Side-chain changes in a minibinder against a polyketide cyclase

The target, a polyketide cyclase: MEKEVTVSKEIAATPEQVWDLVTDLPSMGRWSPENDGGDWIRGATGPALGAKFKGKNSWEGKSWKAPVTITEFEAPNRFAFEMRIPLIGGSDWSFDIESTDSGCKVTQTWIDQRTKALEVIGGKVSGVPDRASHTRMSMQTTLDNLANELESQGSSNF

The starting design, a 64-residue minibinder: SAELFEIAMFFLANFDDPEAVLRILKQFFSKKGFRRFLEIALKYKEENNGSKKAIKALKKFLAQ

In silico complex, binder last:
């Protein structure tokens, strides 16, 4: 099973336009097929380095929460966060946003940091035995939806 | 094991259907180990204002 999944898409929008959408974690349900948004927690009120966010997720009739911490926050090019469960691992997530001549290239990366036990038990509890393949589909769908949103608005922001 | 307990507590805390979670988790414990987990989890949830739904599910499984 893959331990790292990367997807990319060219989007006809500025890096700043993409940055504003992907860092607005409470609104991610507009684009993600699995993440429904969530709440900033432990005193956080918005995206910032070290801010903690409790994501709400659902898939095929199951719902769960995933607390994350923002680990990199370099506007408008690099946004990363991690989920960590004490003693048993978690996952790393990132967006890299690179300016291009016609807009930007957005790259989303997931890194599997789960122990084998968490992988096996989590597969049965979630009903997703191949998390890497599911995550690839989910991340690509998110990028496609972001592009559709930004490019449908992209007749001009002038 | 400690790892199994941490995994079980994580899923019980973060999934919205605790009965379904407990049914699956039971498969990874011995009978005695699962009962011990249920007792510890119930005490923790009651002492820390845990989900009423999770508490009800834990009590249901302990009664079996």
């Amino acid at each position: 099973m893959e331990k790292e999944v990367t997807v990319s898409k060219e989007i006809a929008a500025t890096p700043e336009q993409v940055w504003d959408l992907v860092t607005d974690l409470p609104s991610m349900g507009r684009w993600s097929p699995e993440n429904d948004g969530g709440d900033w927690i432990r005193g956080a009120t918005g995206p910032a380095l070290g801010a903690k966010f409790k994501g709400k997720n659902s898939w095929e009739g199951k719902s769960w929460k995933a607390p994350v911490t923002i680990t990199e926050f370099e506007a408008p090019n690099r946004f990363a966060f991690e989920m960590r469960i004490p003693l048993i691992g978690g996952s790393d997530w990132s967006f890299d946003i690179e300016s291009t001549d016609s807009g930007c290239k957005v790259t989303q990366t997931w890194i599997d940091q789960r122990t084998k036990a968490l992988e096996v038990i989590g597969g049965k509890v979630s009903g997703v035995p191949d998390r890497a393949s599911h995550t690839r589909m989910s991340m690509q769908t998110t990028l496609d939806n972001l592009a559709n949103e930004l490019e449908s608005q992209g007749s001009s922001n002038f | 094991s400690a790892e199994l307990f941490e995994i079980a507590m994580f899923f019980l805390a973060n999934f919205d259907d605790p009965e379904a979670v407990l049914r699956i988790l039971k498969q990874f414990f011995s009978k005695k180990g699962f009962r011990r987990f249920l007792e510890i989890a119930l005490k923790y949830k009651e002492e820390n204002n845990g989900s009423k739904k999770a508490i009800k599910a834990l009590k249901k499984f302990l009664a079996q």

The site has three parts. A target helix presents a mostly hydrophobic surface made of A117, L118, V120, I121, G122 and V125, along with the charged K124. Target loops contribute I85, I88 and T115, and a strand running through S63, W64 and K65 offers backbone groups for hydrogen bonding.

The binder's first helix meets the target helix and loops through E3, I7, F10 and F11. Binder N14, at the end of that helix, and F15 and D16, in the following loop, lie along the strand. The second helix adds I24 and F28 against the target helix.

All structures and binding effects described here are computed, and none is an experimental observation. Each design is compared with the baseline, the best design so far, which is initially the starting sequence.

1. I7D is computed to be highly unfavorable. In the first helix, I7 sits among target I88, A117, L118 and I121, and with aspartate there the binder cannot be placed reliably. The likely reason is the cost of stripping water from a carboxylate and surrounding it with nonpolar groups. I7 stays.

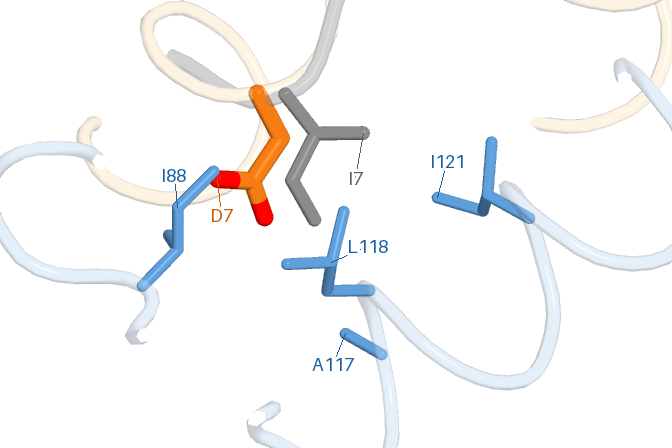
I7D laid onto the baseline pose, with the old side chain in gray, the new one in orange, and target I88, A117, L118 and I121 in blue. These views use one predicted model apiece and draw its polar contacts as dashes; the text follows the consensus of the predictions, so the two can differ.

2. F28E, in the second helix, is predicted to be neutral. The phenylalanine lies against target V120, I121 and K124. Glutamate loses V120, still touches I121 and forms a salt bridge with K124, while binder F15 picks up target S126. The charge pair may make up for the lost hydrophobic surface. The baseline is unchanged.

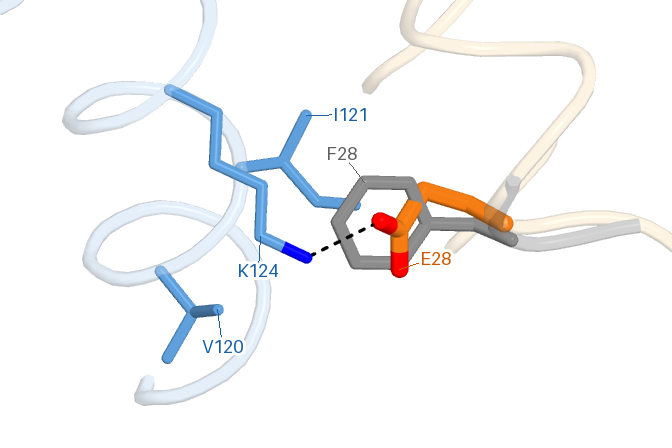
F28E beside target V120, I121 and K124.

3. Combining I7T, I24V and F28Y leaves the ranking about the same. T7 keeps target I88, A117 and I121 but gives up L118, V24 meets target K124 and V125 as isoleucine does, and Y28 holds target V120 and I121 without K124. Binder F10 now reaches target I88 and L118, and F15 reaches S126, so neighbors may be compensating. None of these changes is carried forward.

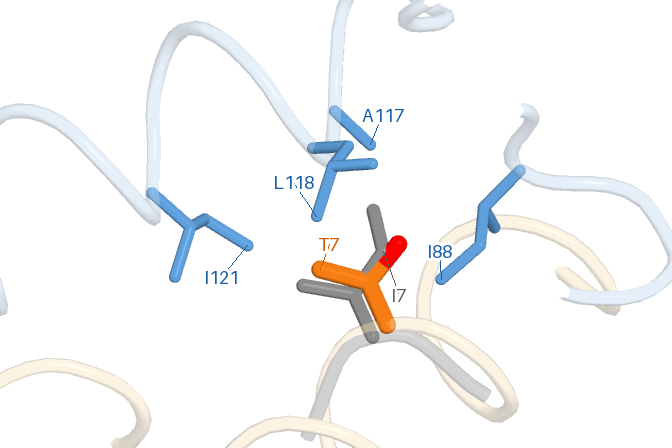
I7T among target I88, A117, L118 and I121.

4. E6A ranks higher than the baseline. The first-helix glutamate only grazes target P86, L87 and I88, whereas alanine settles against L87. This stretch of loop has no charged partner for a carboxylate, so a methyl group plausibly suits it better. Alanine's strong preference for helices may also contribute. E6A enters the baseline.

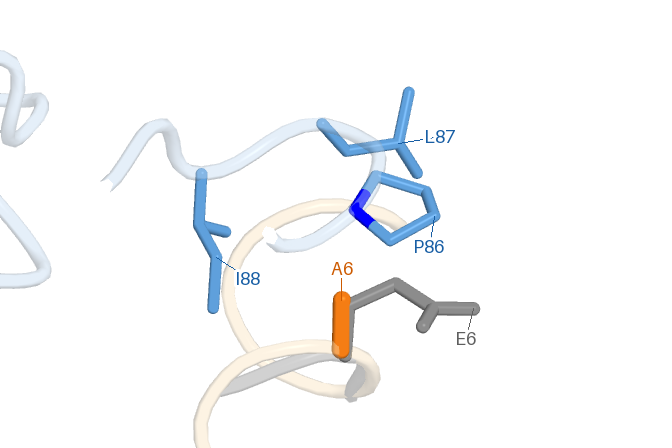
E6A next to target P86, L87 and I88.

5. For F11L, the predicted effect is positive. The ring spans target L118, I121, G122 and V125, while leucine touches only I121 and V125. Elsewhere in the first helix, F10 gains target M83 and E3 loses target A117. Shorter reach does not itself explain the gain, though a smaller hydrophobic side chain may let the helix seat more comfortably. The baseline now carries E6A and F11L.

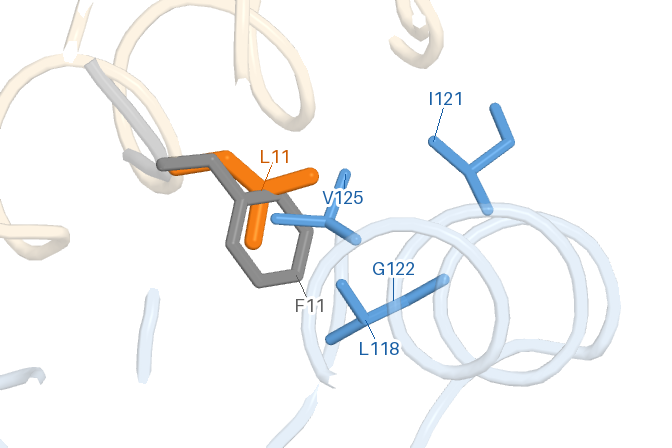
F11L against target L118, I121, G122 and V125.

6. A13L, F28Y and G50L together make little predicted difference. Binder positions 13, in the first helix, and 50, in a loop, have no persistent contact with the target before or after. Y28 retains target I121 but loses K124. Binder E3 gains packing against target T115, and L11 slips away from target V125. The added leucines apparently have no target surface to cover, and the baseline stands.

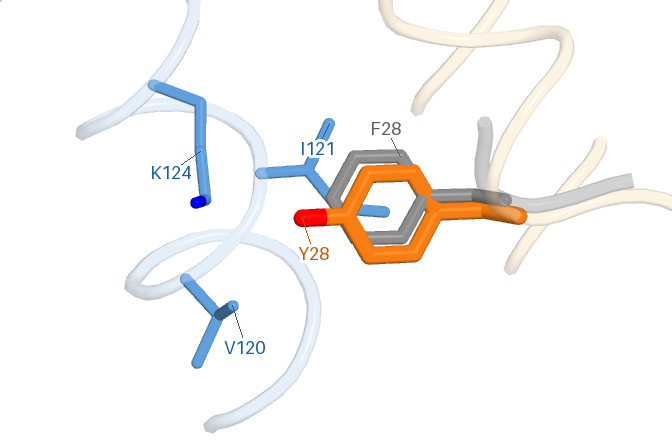
F28Y with target V120, I121 and K124.

7. D16P is expected to hurt badly. In the binder loop, D16 rests against target S63, shares a backbone hydrogen bond with it and forms a salt bridge with target K65. The proline design has no dependable bound arrangement. Proline lacks both the charge and a backbone NH, and its ring restricts the backbone, any of which could upset pairing with the strand. D16 is retained.

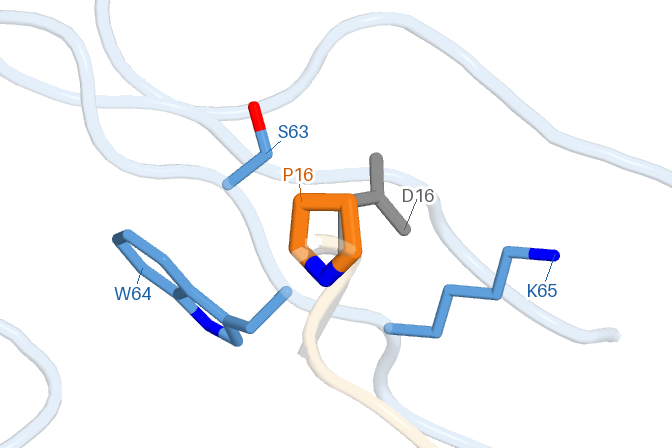
D16P alongside target S63, W64 and K65.

8. F15M ranks far lower. In the current baseline, this loop phenylalanine contacts target W64, V125 and S126, linking the strand and helix parts of the site. Methionine keeps W64 and V125 but misses S126. The penalty is large for so modest a loss, which suggests that a flat, rigid ring fills this space in a way a flexible chain cannot. The change is dropped.

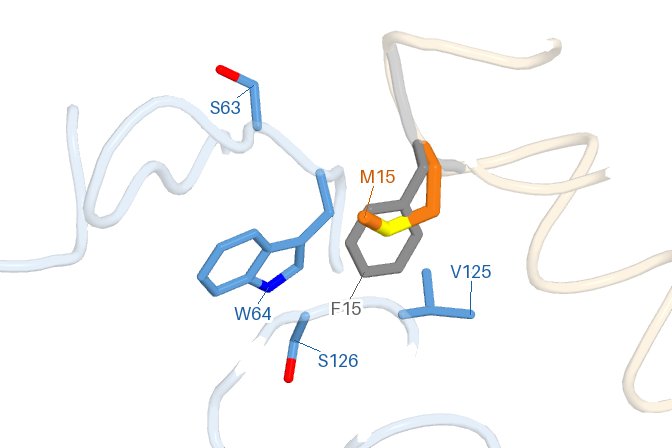
F15M near target S63, W64, V125 and S126.

9. F15V is predicted to be strongly deleterious. Valine touches only target V125, losing both W64 and S126, and binder L11 also loses its contact with V125. A short, branched side chain probably cannot span the gap between strand and helix. As with methionine, being hydrophobic does not seem to be enough, and F15 stays.

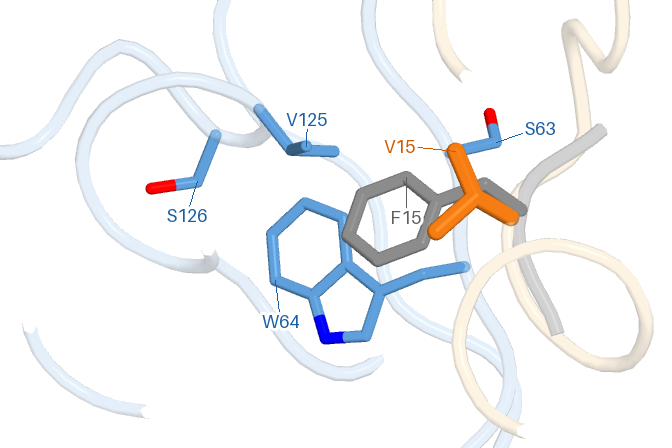
F15V near target S63, W64, V125 and S126.

10. The combination of F10I, D16T and F28I is computed to be very unfavorable. In the baseline, F10 lies against target M83, I85 and I88, D16 pairs with target S63 and K65, and F28 meets target I121 and K124. The new design has no trustworthy placement from which to read contacts. It removes aromatic rings and a charge at once, so no single change can be blamed. All are discarded.

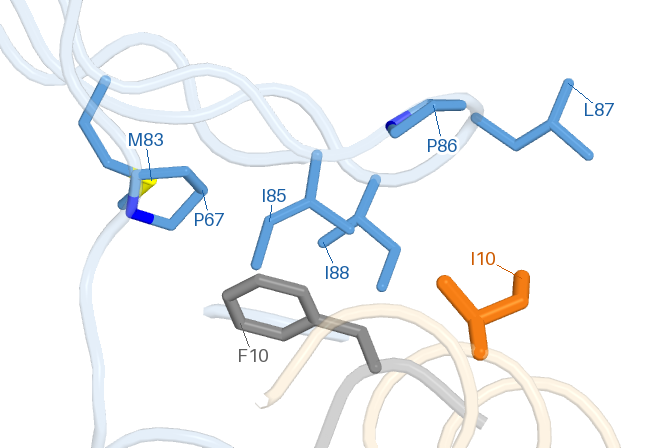
F10I with target P67, M83 and the loop from I85 to I88.

11. F10L alone has a large negative predicted effect. With leucine replacing the ring that covers target M83, I85 and I88, the binder's position becomes uncertain. This design isolates position 10 and suggests that the patch needs the breadth of phenylalanine. The same substitution is predicted to help at position 11, so even adjacent residues must be judged by their own surroundings. F10 remains.

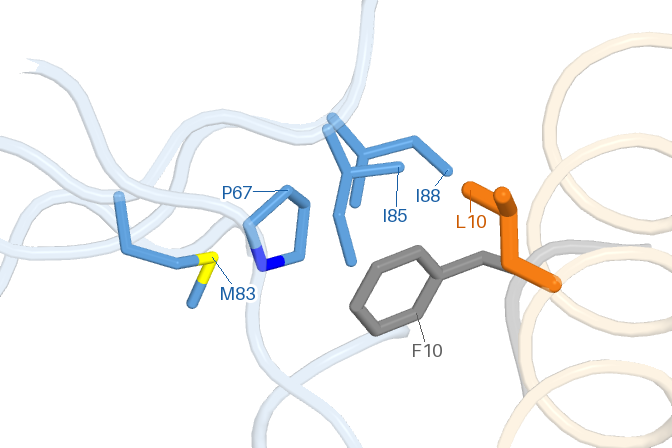
F10L facing target P67, M83, I85 and I88.

12. With E3Y, F15Y and I24W, the design ranks far below the baseline. The changes affect the hydrogen bond from E3 to target T115, the fit of F15 against target W64, V125 and S126, and the packing of I24 against target K124 and V125. No reliable complex emerges. Every replacement is larger, so crowding is plausible, but its source cannot be located. The baseline is kept.

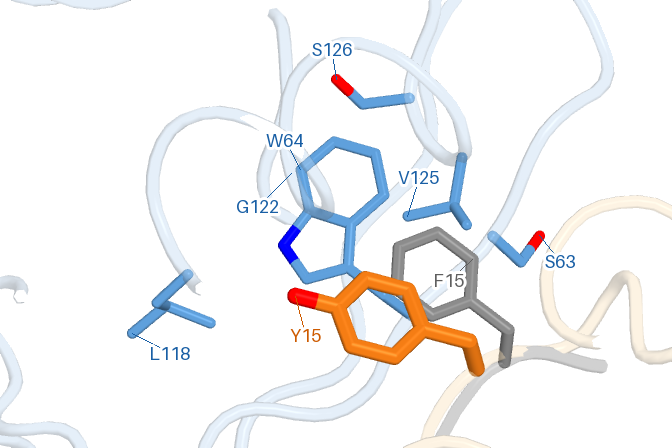
F15Y among target S63, W64, L118, G122, V125 and S126.

13. E3Y, L11D and I24K are together expected to hurt greatly. Baseline L11 touches target I121 and V125, I24 touches target K124 and V125, and E3 bonds to target T115. The new contacts are unknown because the binder finds no convincing position. Aspartate would face nonpolar surface and lysine would approach the like charge of K124, although their separate costs are unresolved. Nothing is adopted.

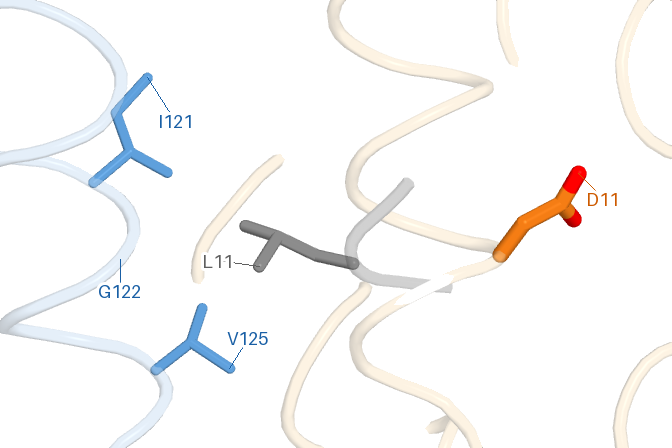
L11D laid onto the baseline pose, with target I121, G122 and V125.

14. The predicted effect of F10K, D16Y and L25W is strongly negative. Lysine brings charge to the patch formed by target M83, I85 and I88, and tyrosine cannot keep the salt bridge to target K65. Tryptophan enlarges a second-helix residue that only brushes target I121. Any of these could explain why the modelled complex is unreliable, and the baseline carries on without them.

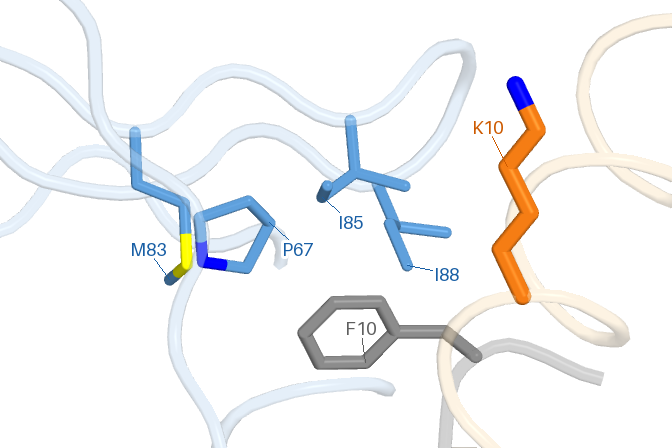
F10K laid onto the baseline pose, with target P67, M83, I85 and I88.

15. F28E, now made alongside the retained A6 and L11, ranks about level with the baseline. Glutamate preserves the contact with target I121 and replaces packing against K124 with a salt bridge. The agreement with design 2 suggests that this position can use either the hydrocarbon stem of the lysine or its charged tip. F28 stays.

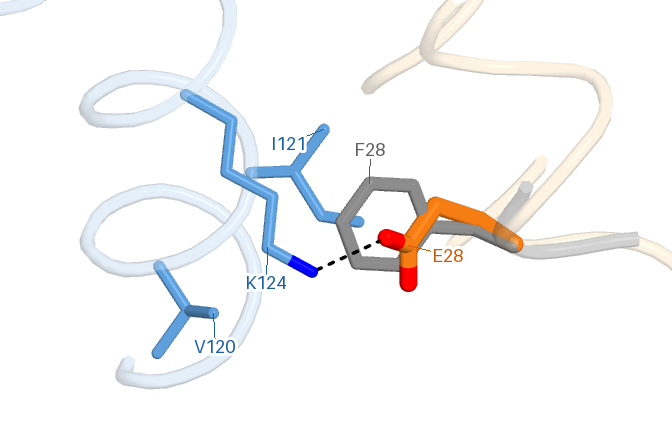
F28E beside target V120, I121 and K124.

16. E3I, I7T and A20H are jointly predicted to be beneficial. I3 gives up the hydrogen bond to target T115 and only skims the surface, while T7 keeps target A117, L118 and I121 but loses I88. In the second helix, where A20 has no lasting contact, H20 touches target K62 and V125 and hydrogen bonds to the V125 backbone. Binder F10 gains target L118 and F28 gains target V120, while L11 loses target V125 and I24 loses target K124. The histidine contacts are an appealing explanation, but no design isolates them. Threonine, uncharged and branched like isoleucine, probably fits position 7 in a way aspartate does not. All three changes join the baseline.

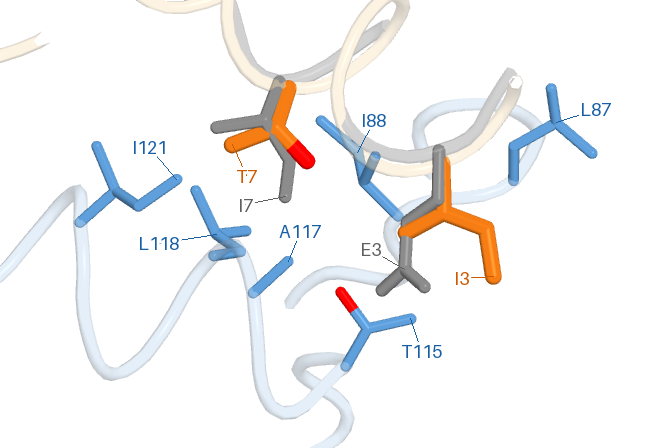
I7T and E3I with target L87, I88, T115, A117, L118 and I121.

17. L11Y, D16Q and F28Y are computed to be highly unfavorable as a set. Baseline L11 now sits against target I121 and G122, D16 pairs with the target strand, and F28 covers target V120, I121 and K124. The new design cannot be positioned with confidence. Since F28Y appears in neutral designs 3 and 6, suspicion falls more on the bulky, polar ring at 11 or the lost charge at 16. The baseline holds.

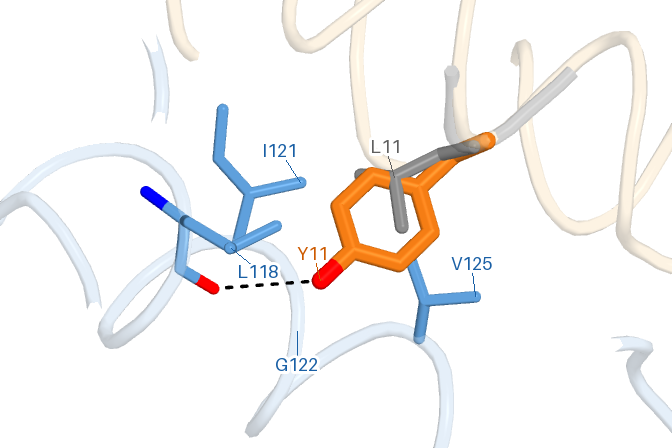
L11Y against target L118, I121, G122 and V125.

18. A design with F15I, D16M and H20E ranks much lower. I15 keeps target W64 and V125 but loses S126. M16 preserves the backbone bond to target S63 and touches S63 and K65, without the salt bridge. E20 exchanges the histidine's packing and hydrogen bond for a salt bridge with target K62, and binder I24 regains target K124. These gains apparently fall short of the combined losses, and the changes are not kept.

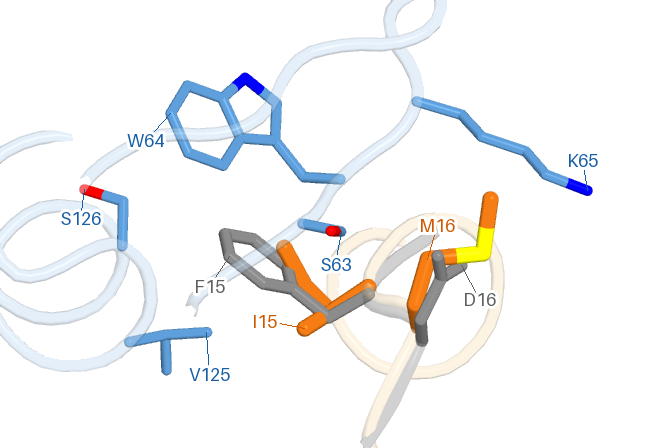
F15I and D16M with target S63, W64, K65, V125 and S126.

The best design overall is design 16, which carries E3I, E6A, I7T, F11L and A20H. It ranks far higher than the start, and its interface is predicted with confidence.

Its sequence: SAILFATAMFLLANFDDPEHVLRILKQFFSKKGFRRFLEIALKYKEENNGSKKAIKALKKFLAQ

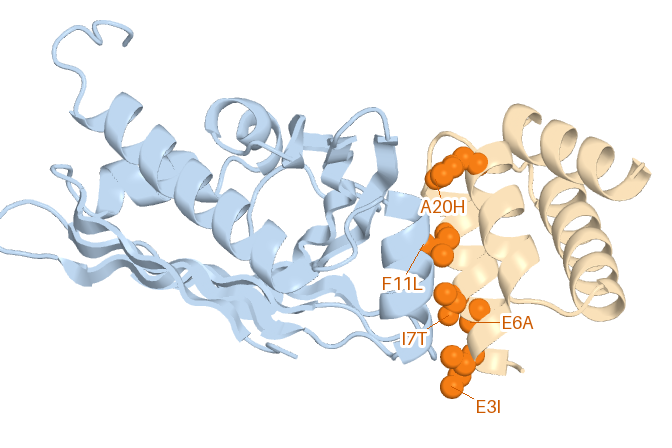
The final complex, with the target in pale blue, the binder in pale orange, and side chains that differ from the start as orange spheres.

The predictions favor a binder built around phenylalanines at 10 and 15. F10 covers target M83, I85, I88 and L118, and F15 links target W64 with V125 and S126. Along the target strand, binder N14 and D16 make backbone hydrogen bonds to K65 and S63 respectively, and the aspartate adds a salt bridge to K65. Every design lacking D16 ranks far lower, though only proline is tested alone.

Around this core, the predictions favor a small nonpolar residue at binder position 6, leucine over phenylalanine at 11, and an uncharged, branched residue such as isoleucine or threonine at 7. Histidine at 20, reaching the backbone of target V125, is favored in company with I3 and T7. An aliphatic residue at 24 maintains contact with target V125, while position 28 accepts phenylalanine or glutamate about equally.

The changes to avoid, on these predictions, are nonaromatic replacements at 10 or 15, proline at 16 and aspartate at 7. Charge at 10, 11 or 24 and extra bulk at 11, 15 or 24 also look risky, although that evidence comes only from combined changes.